User: Which surface of the carrot (Daucus carota subsp. sativus) S-protein homolog does this nanobody cover?

Target: MASFINHCLPTFLIFFIMFPSSFHSYPILINLTNDTKENLRFSCKSSTHKDLAAQTLLPDDFITWNGDINVPGENEIWLCLLNTTPGNLKGLFALFDAKRDQPRCGPNECFWSARHDGIYLYLKQGMTLQFRWQNWQN

Starting nanobody: DVQLQASGGGSVQAGGSLRLSCVASQNILIFGVGGWYRQVPGSQRERVALISYQHAHAAGSVEGRFTISRDNAKNSIYLQMNNLKPEDSAVYYCRAFRGRSYWGQGTQVTVSS

This is the structural model for those sequences.
């Protein structure tokens, strides 16, 4: 009686179902609010080849979009060119960097405020200046 | 298509209170970032409050008097307006932003002295 049971079958069946579902991107909401009291023109591009076409936020206006965190092998960065009119405050700012921002923004959002003196991020401890305007004609 | 329905405006004497409501037409919550704006004829629209998942913030001109809140189960945001002043008279608009902007039709608030 060859009751020889080969264990190879269970090993191959456990082969599985290893979805890398733990590596699904988890969108985080990025908000930019115009608190400068001027018109704020902006445009943004991501390191993952997405963009926000140039547009203008009126005073008190805002826009939101999604950033990806936990994408395997990728660190999504959104670079945004901002300028005000008529005051001509200017800068190129990383308004999202998944490695930088995932541990410090809230779990669901990065909330930015463009102000007369710079660009602020709302952290758990309150609004915190992150960037000065680059206001030099370098 | 999503529609926002603003309500709760009216006439009130100075020092009084009003509560504005904004209800989204779909069962799925669309308020990623919500807000209340006001506009007096001839002026630009002014933001009076914002709410996100983690933050609620009233503009400095109404801080301490106005409070924004949300009820995700009812797909709604609210503006509690206390100690109203004549300069608060305006058309109030709610806004939701999630991928694109959605605006309510506006509700008139009139504060008389």
């Amino acid at each position: 009686m060859a009751s020889f049971i080969n264990h190879c079958l269970p090993t191959f069946l456990i082969f599985f179902i290893m979805f890398p579902s733990s590596f699904h991107s988890y969108p985080i909401l990025i908000n930019l609010t115009n608190d400068t009291k001027e018109n704020l023109r902006f445009s943004c591009k991501s390191s993952t080849h997405k963009d926000l076409a140039a547009q203008t936020l009126l005073p008190d206006d805002f826009i939101t979009w999604n950033g990806d965190i936990n994408v395997p092998g990728e660190n999504e960065i959104w670079l945004c060119l901002l300028n005000t009119t008529p005051g001509n405050l200017k800068g190129l700012f990383a308004l999202f960097d998944a490695k930088r921002d995932q541990p410090r923004c809230g779990p669901n959002e990065c909330f930015w405020s463009a102000r007369h003196d710079g660009i602020y991020l709302y952290l758990k401890q309150g609004m915190t200046l992150q960037f000065r305007w680059q206001n030099w004609q370098n | 298509d999503v529609q926002l329905q603003a309500s709760g405006g009216g006439s009130v004497q100075a020092g009084g209170s009003l509560r504005l409501s904004c209800v989204a037409s779909q069962n799925i919550l669309i308020f990623g970032v919500g807000g209340w704006y006001r506009q007096v004829p001839g002026s630009q629209r002014e933001r009076v409050a914002l709410i996100s998942y983690q933050h609620a913030h009233a503009a400095g001109s109404v801080e301490g008097r106005f409070t924004i809140s949300r009820d995700n189960a009812k797909n709604s945001i609210y503006l509690q307006m206390n100690n109203l002043k004549p300069e608060d008279s305006a058309v109030y608009y709610c806004r939701a932003f999630r991928g694109r902007s959605y605006w309510g039709q506006g509700t008139q608030v009139t504060v008389s002295s």

Expert: It covers a face of strands and adjoining loops, where the target's aromatic Phe62, Phe111 and Tyr122 lie among acidic Asp35, Asp60, Asp61 and Glu109. All structures and binding changes here are computed predictions, not measurements. Numbering runs sequentially along each chain rather than following an antibody scheme.

User: What happens if the binder's CDR2 takes tyrosine 53 to lysine, glutamine 54 to lysine and histidine 55 to phenylalanine?

Expert: All three original residues hydrogen-bond to target Glu109, the first two through their backbones. Predicted binding weakens, so the starting nanobody remains the working design. No reliable pose emerges, and no single mutation can be blamed.

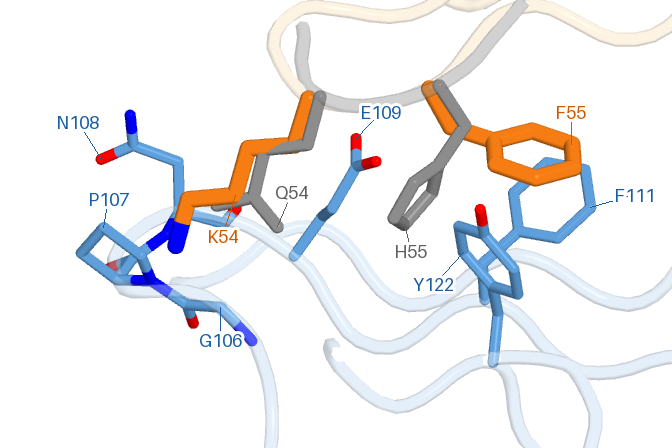
Glutamine 54 to lysine and histidine 55 to phenylalanine are overlaid on the earlier pose near target Glu109, with old side chains gray, new ones orange and target residues blue. Throughout, dashed lines are the polar contacts of just the one model drawn; some don't hold up in repeat predictions, and the text doesn't count them.

User: Are valine 33 to alanine, histidine 55 to tyrosine and arginine 98 to leucine worth making?

Expert: In CDR1, Val33 touches target Phe62 and Thr64. Binder His55 meets target Glu109 and Tyr122, while CDR3's Arg98 has no steady partner. A gain is predicted, making this the working design. Tyr55 lies against target Phe111, Tyr122 and Met127, Ala33 keeps target Phe62, and Leu98 makes no lasting contact. The larger ring may suit that hydrophobic patch, though the mutations come together.

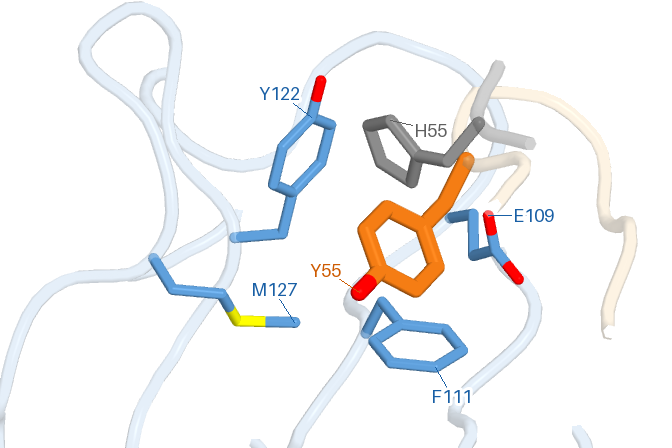
Histidine 55 to tyrosine is shown with target Glu109, Phe111, Tyr122 and Met127.

User: Does a variant with serine 52 to tryptophan, arginine 95 to leucine and phenylalanine 97 to threonine outperform the working design?

Expert: CDR2's Ser52 hydrogen-bonds to target Glu109. In CDR3, Arg95 forms a salt bridge with target Asp61, and Phe97 covers target Phe62 through Thr64. The variant is predicted to do far worse and is dropped. It has no dependable pose, so crowding and a lost charge pair are only possible causes.

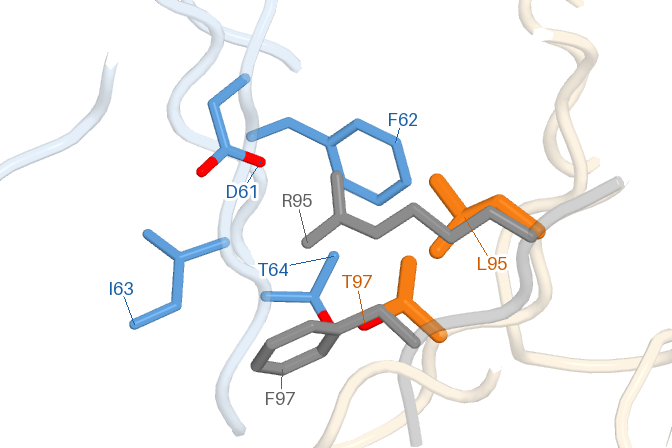
Phenylalanine 97 to threonine and arginine 95 to leucine are overlaid on the earlier pose beside target Asp61 through Thr64.

User: What does phenylalanine 97 to serine do alone?

Expert: It removes the ring resting on target Phe62, Ile63 and Thr64. Modelled binding strengthens, and the mutation is kept. Ser97 still touches the first two, and its backbone hydrogen-bonds to Thr64, as does that of binder Gly99. A smaller residue probably lets CDR3 settle against the strand.

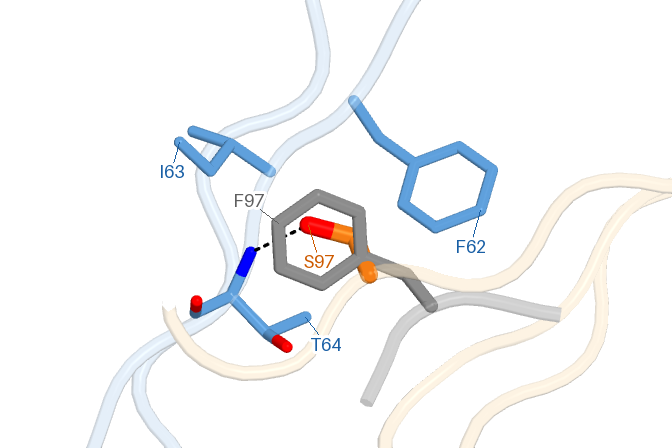
Phenylalanine 97 to serine appears beside target Phe62, Ile63 and Thr64.

User: Is it worth combining glycine 35 to leucine, leucine 50 to glycine and glutamine 54 to threonine?

Expert: CDR1's Gly35 grazes target Phe62, CDR2's Leu50 rests on target Phe62 and Phe111, and Gln54 meets target Glu109 and Tyr122. Binding is predicted to fall sharply, so the working design stays. No trustworthy pose results. Stripping leucine from the aromatic patch could contribute, but that effect isn't isolated.

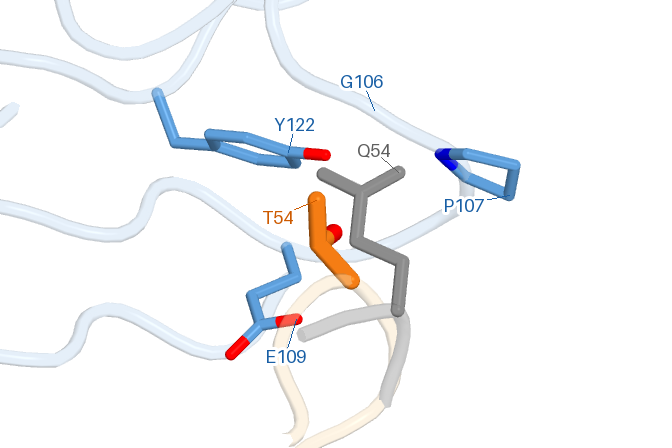
Glutamine 54 to threonine is overlaid on the earlier pose near target Glu109 and Tyr122.

User: Does tyrosine 55 to asparagine beat the working design?

Expert: Tyr55 spans target Phe111, Tyr122 and Met127. The variant underperforms in the prediction, so tyrosine stays. Asn55 gains a hydrogen bond to target Glu109 but misses Met127, suggesting that covering the patch matters more.

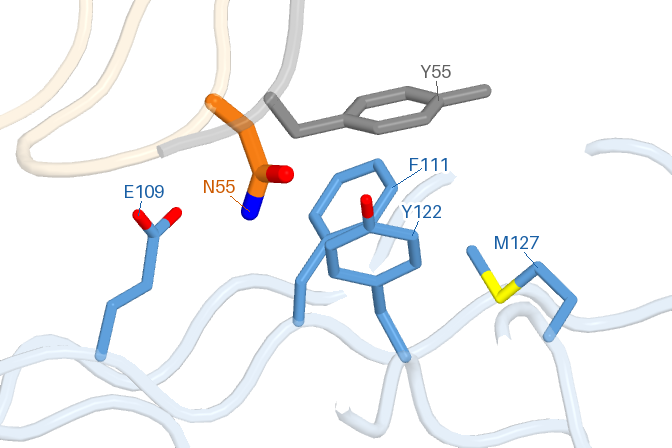
Tyrosine 55 to asparagine is drawn with target Glu109, Phe111, Tyr122 and Met127.

User: How does serine 52 to arginine affect binding?

Expert: Ser52 hydrogen-bonds to target Glu109 and touches target Phe111. Predicted binding becomes much weaker, with no reliable pose, and the mutation is dropped. Arginine could in principle pair with the glutamate, but there is probably too little room.

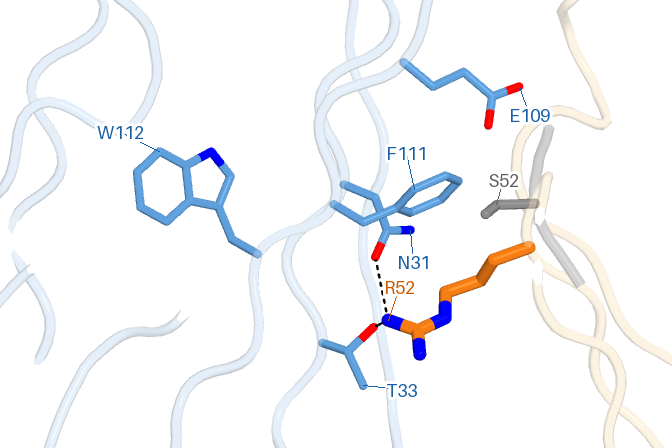
Serine 52 to arginine is shown among target Asn31, Thr33, Glu109 and Phe111.

User: I'm considering glutamine 54 to glutamate. Worth it?

Expert: Gln54 touches target Glu109 and Tyr122, with a backbone hydrogen bond to the former. Probably, yes: a gain is predicted, and Glu54 is carried forward. It keeps those contacts and adds target Gly106 and Pro107. A closer fit to that loop may outweigh placing two acids together.

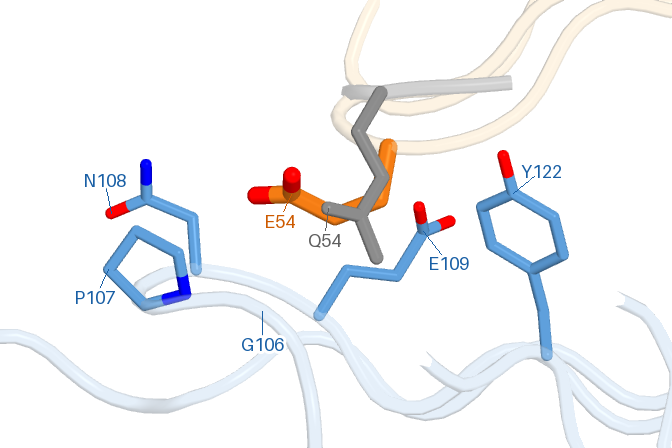
Glutamine 54 to glutamate appears with target Gly106, Pro107, Glu109 and Tyr122.

User: Is serine 52 to glycine an improvement on the working design?

Expert: It removes the side chain contacting target Glu109 and Phe111. Yes, the predicted improvement is large, and this becomes the working design. Gly52 only brushes the target, but binder Phe31, Ala33 and framework Arg47 gain contacts with target Asn66, Thr64 and Asp60, respectively. Although binder Glu54 loses some packing, glycine's small size or flexibility may let the whole nanobody seat better.

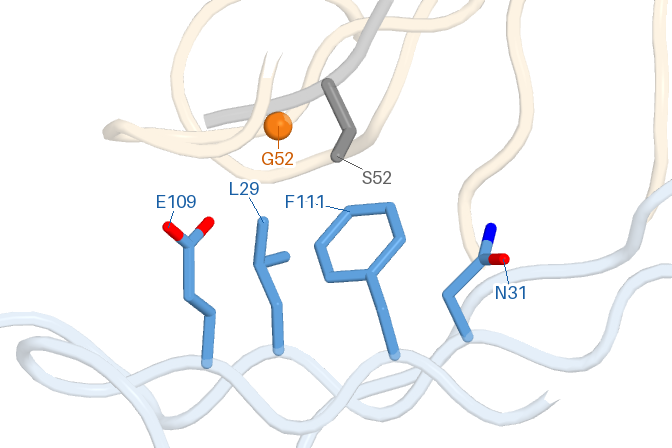
Serine 52 to glycine is drawn beside target Leu29, Glu109 and Phe111.

User: What follows from glycine 34 to methionine?

Expert: CDR1's Gly34 hardly reaches target Phe62. Expected binding is about the same, so glycine stays. Met34 makes similarly faint contact, suggesting that its side chain adds little to the interface.

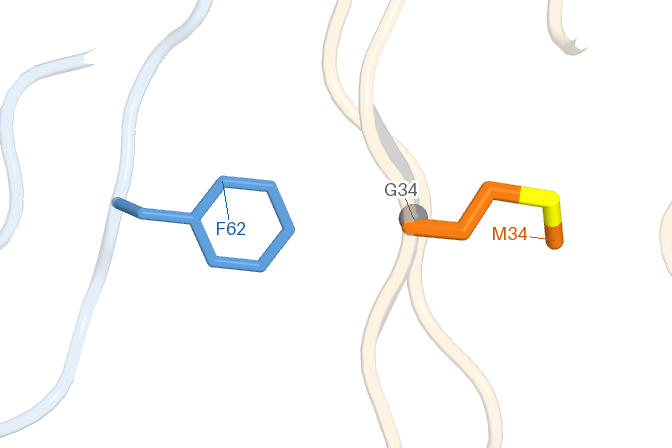
Glycine 34 to methionine is shown near target Phe62.

User: Would phenylalanine 31 to tryptophan, glycine 32 to glutamate and glutamate 54 to arginine be worthwhile?

Expert: In CDR1, Phe31 contacts target Pro27 and Asn66, while Gly32 skims target Leu29 and Thr64. Binder Glu54 meets target Pro107 and Glu109. A steep fall is predicted, so none is kept. Trp31 has no steady contact, Glu32 makes little, and Arg54 retains its predecessor's partners. That hints at trouble in CDR1 without proving it.

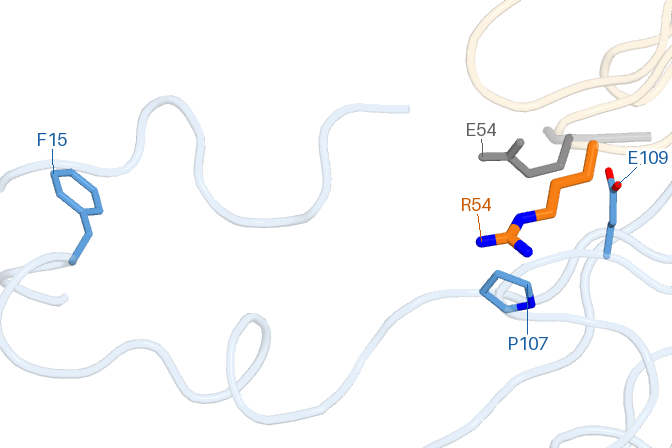
Glutamate 54 to arginine appears with target Phe15, Pro107 and Glu109.

User: Does arginine 95 to aspartate outperform the working design?

Expert: Arg95 pairs with target Asp61 and hydrogen-bonds to the backbone of target Phe62. No, computed binding is far weaker, and arginine stays. Asp95 scarcely reaches Phe62, and the pose shifts. A short acid likely both breaks the salt bridge and repels Asp61.

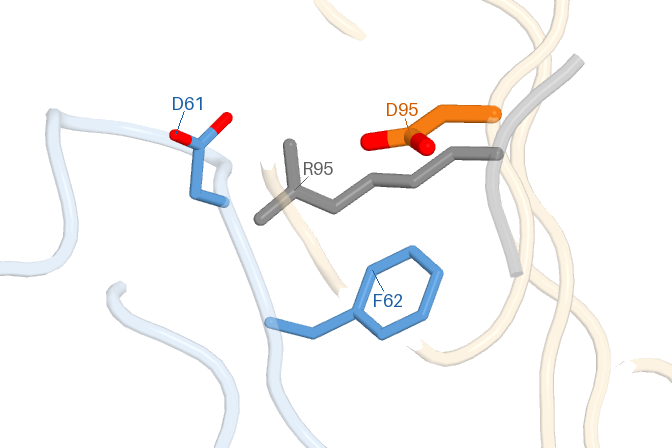
Arginine 95 to aspartate is drawn with target Asp61 and Phe62.

User: What is the consequence of tyrosine 55 to methionine?

Expert: The ring still covers target Phe111, Tyr122 and Met127. Predicted binding weakens, so tyrosine is retained. Like asparagine, methionine keeps the first two but loses Met127, suggesting that hydrophobicity cannot replace the ring's shape and reach.

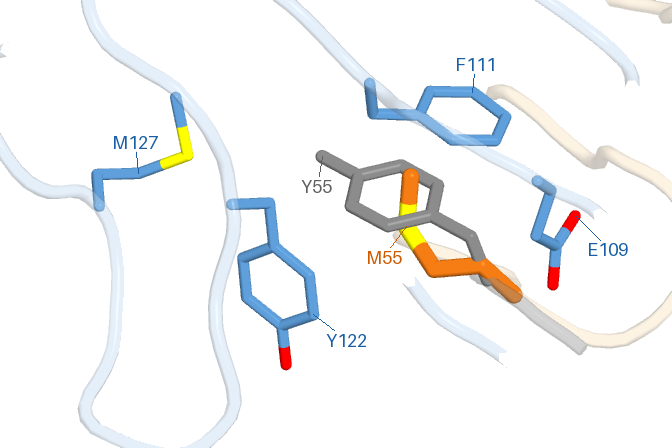
Tyrosine 55 to methionine is shown beside target Phe111, Tyr122 and Met127.

User: Should I try glycine 34 to tryptophan, tyrosine 53 to isoleucine and serine 97 to tryptophan?

Expert: Gly34 grazes target Phe62, Tyr53 contacts target Tyr26, Pro27, Leu29, Asn108 and Glu109, and binder Ser97 lines target Phe62 through Thr64. Probably not: a large loss is predicted, and the variant is dropped. The pose shifts and Ile53 loses target Tyr26 and Pro27, while both tryptophans keep the earlier contacts. The missing tyrosine, the added bulk or both could be responsible.

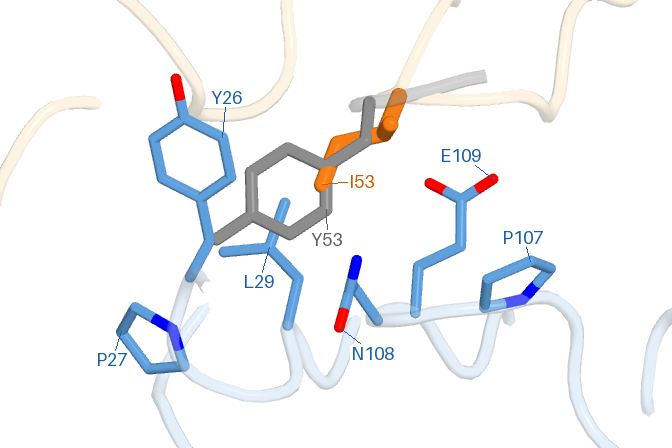
Tyrosine 53 to isoleucine appears among target Tyr26, Pro27, Leu29 and Asn108.

User: Does serine 101 to tryptophan come out ahead?

Expert: CDR3's Ser101 hydrogen-bonds to the backbone of target Phe62. No, modelled binding is weaker, so serine stays. Trp101 keeps that bond and adds target Thr56, Leu57 and Ile63, so the contacts don't explain the loss.

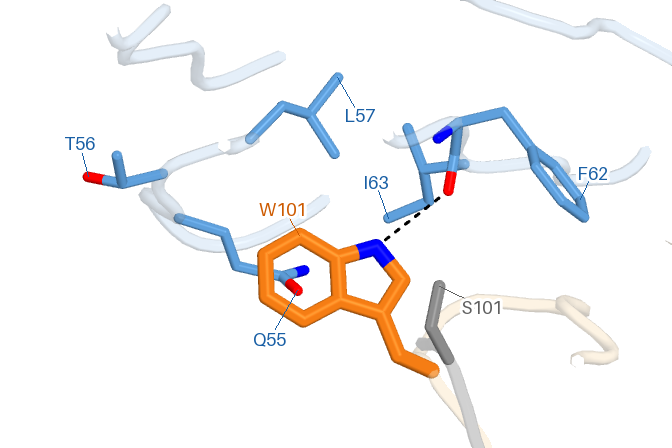
Serine 101 to tryptophan is drawn with target Thr56, Leu57, Phe62 and Ile63.

User: Which design is best overall?

Expert: The one carrying Ala33, Gly52, Glu54, Tyr55, Ser97 and Leu98. Its interface is confidently modelled, and its predicted binding is far better than the starting nanobody's.

Final nanobody: DVQLQASGGGSVQAGGSLRLSCVASQNILIFGAGGWYRQVPGSQRERVALIGYEYAHAAGSVEGRFTISRDNAKNSIYLQMNNLKPEDSAVYYCRASLGRSYWGQGTQVTVSS

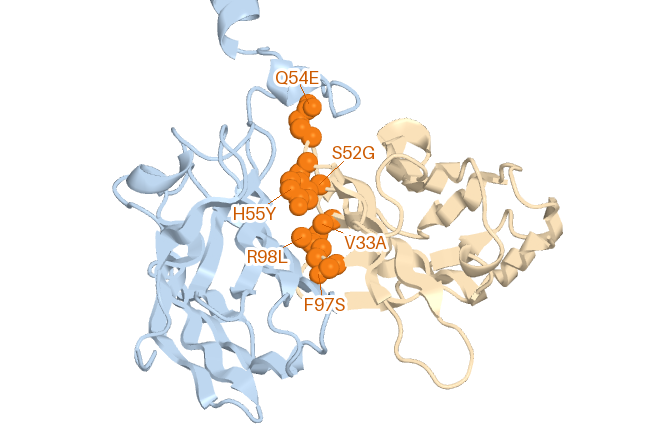
The final complex shows the target in pale blue and the binder in pale orange, with changed side chains as orange spheres.

User: What does this target want from a binder?

Expert: The predictions favor arginine at binder position 95 against target Asp61, and tyrosine at 55 across target Phe111, Tyr122 and Met127. They prefer small residues at binder positions 52 and 97, glycine and serine respectively, and glutamate at 54 beside target Pro107. Binder Phe31, Tyr37, Arg47, Leu50 and Tyr53 also carry the modelled interface, though none is tested alone.

They disfavor a long side chain at binder position 52, an acid at 95, giving up the ring at 55 and tryptophan at 101. On this surface, leaving the loops room to settle appears to help more than adding bulk for extra contacts.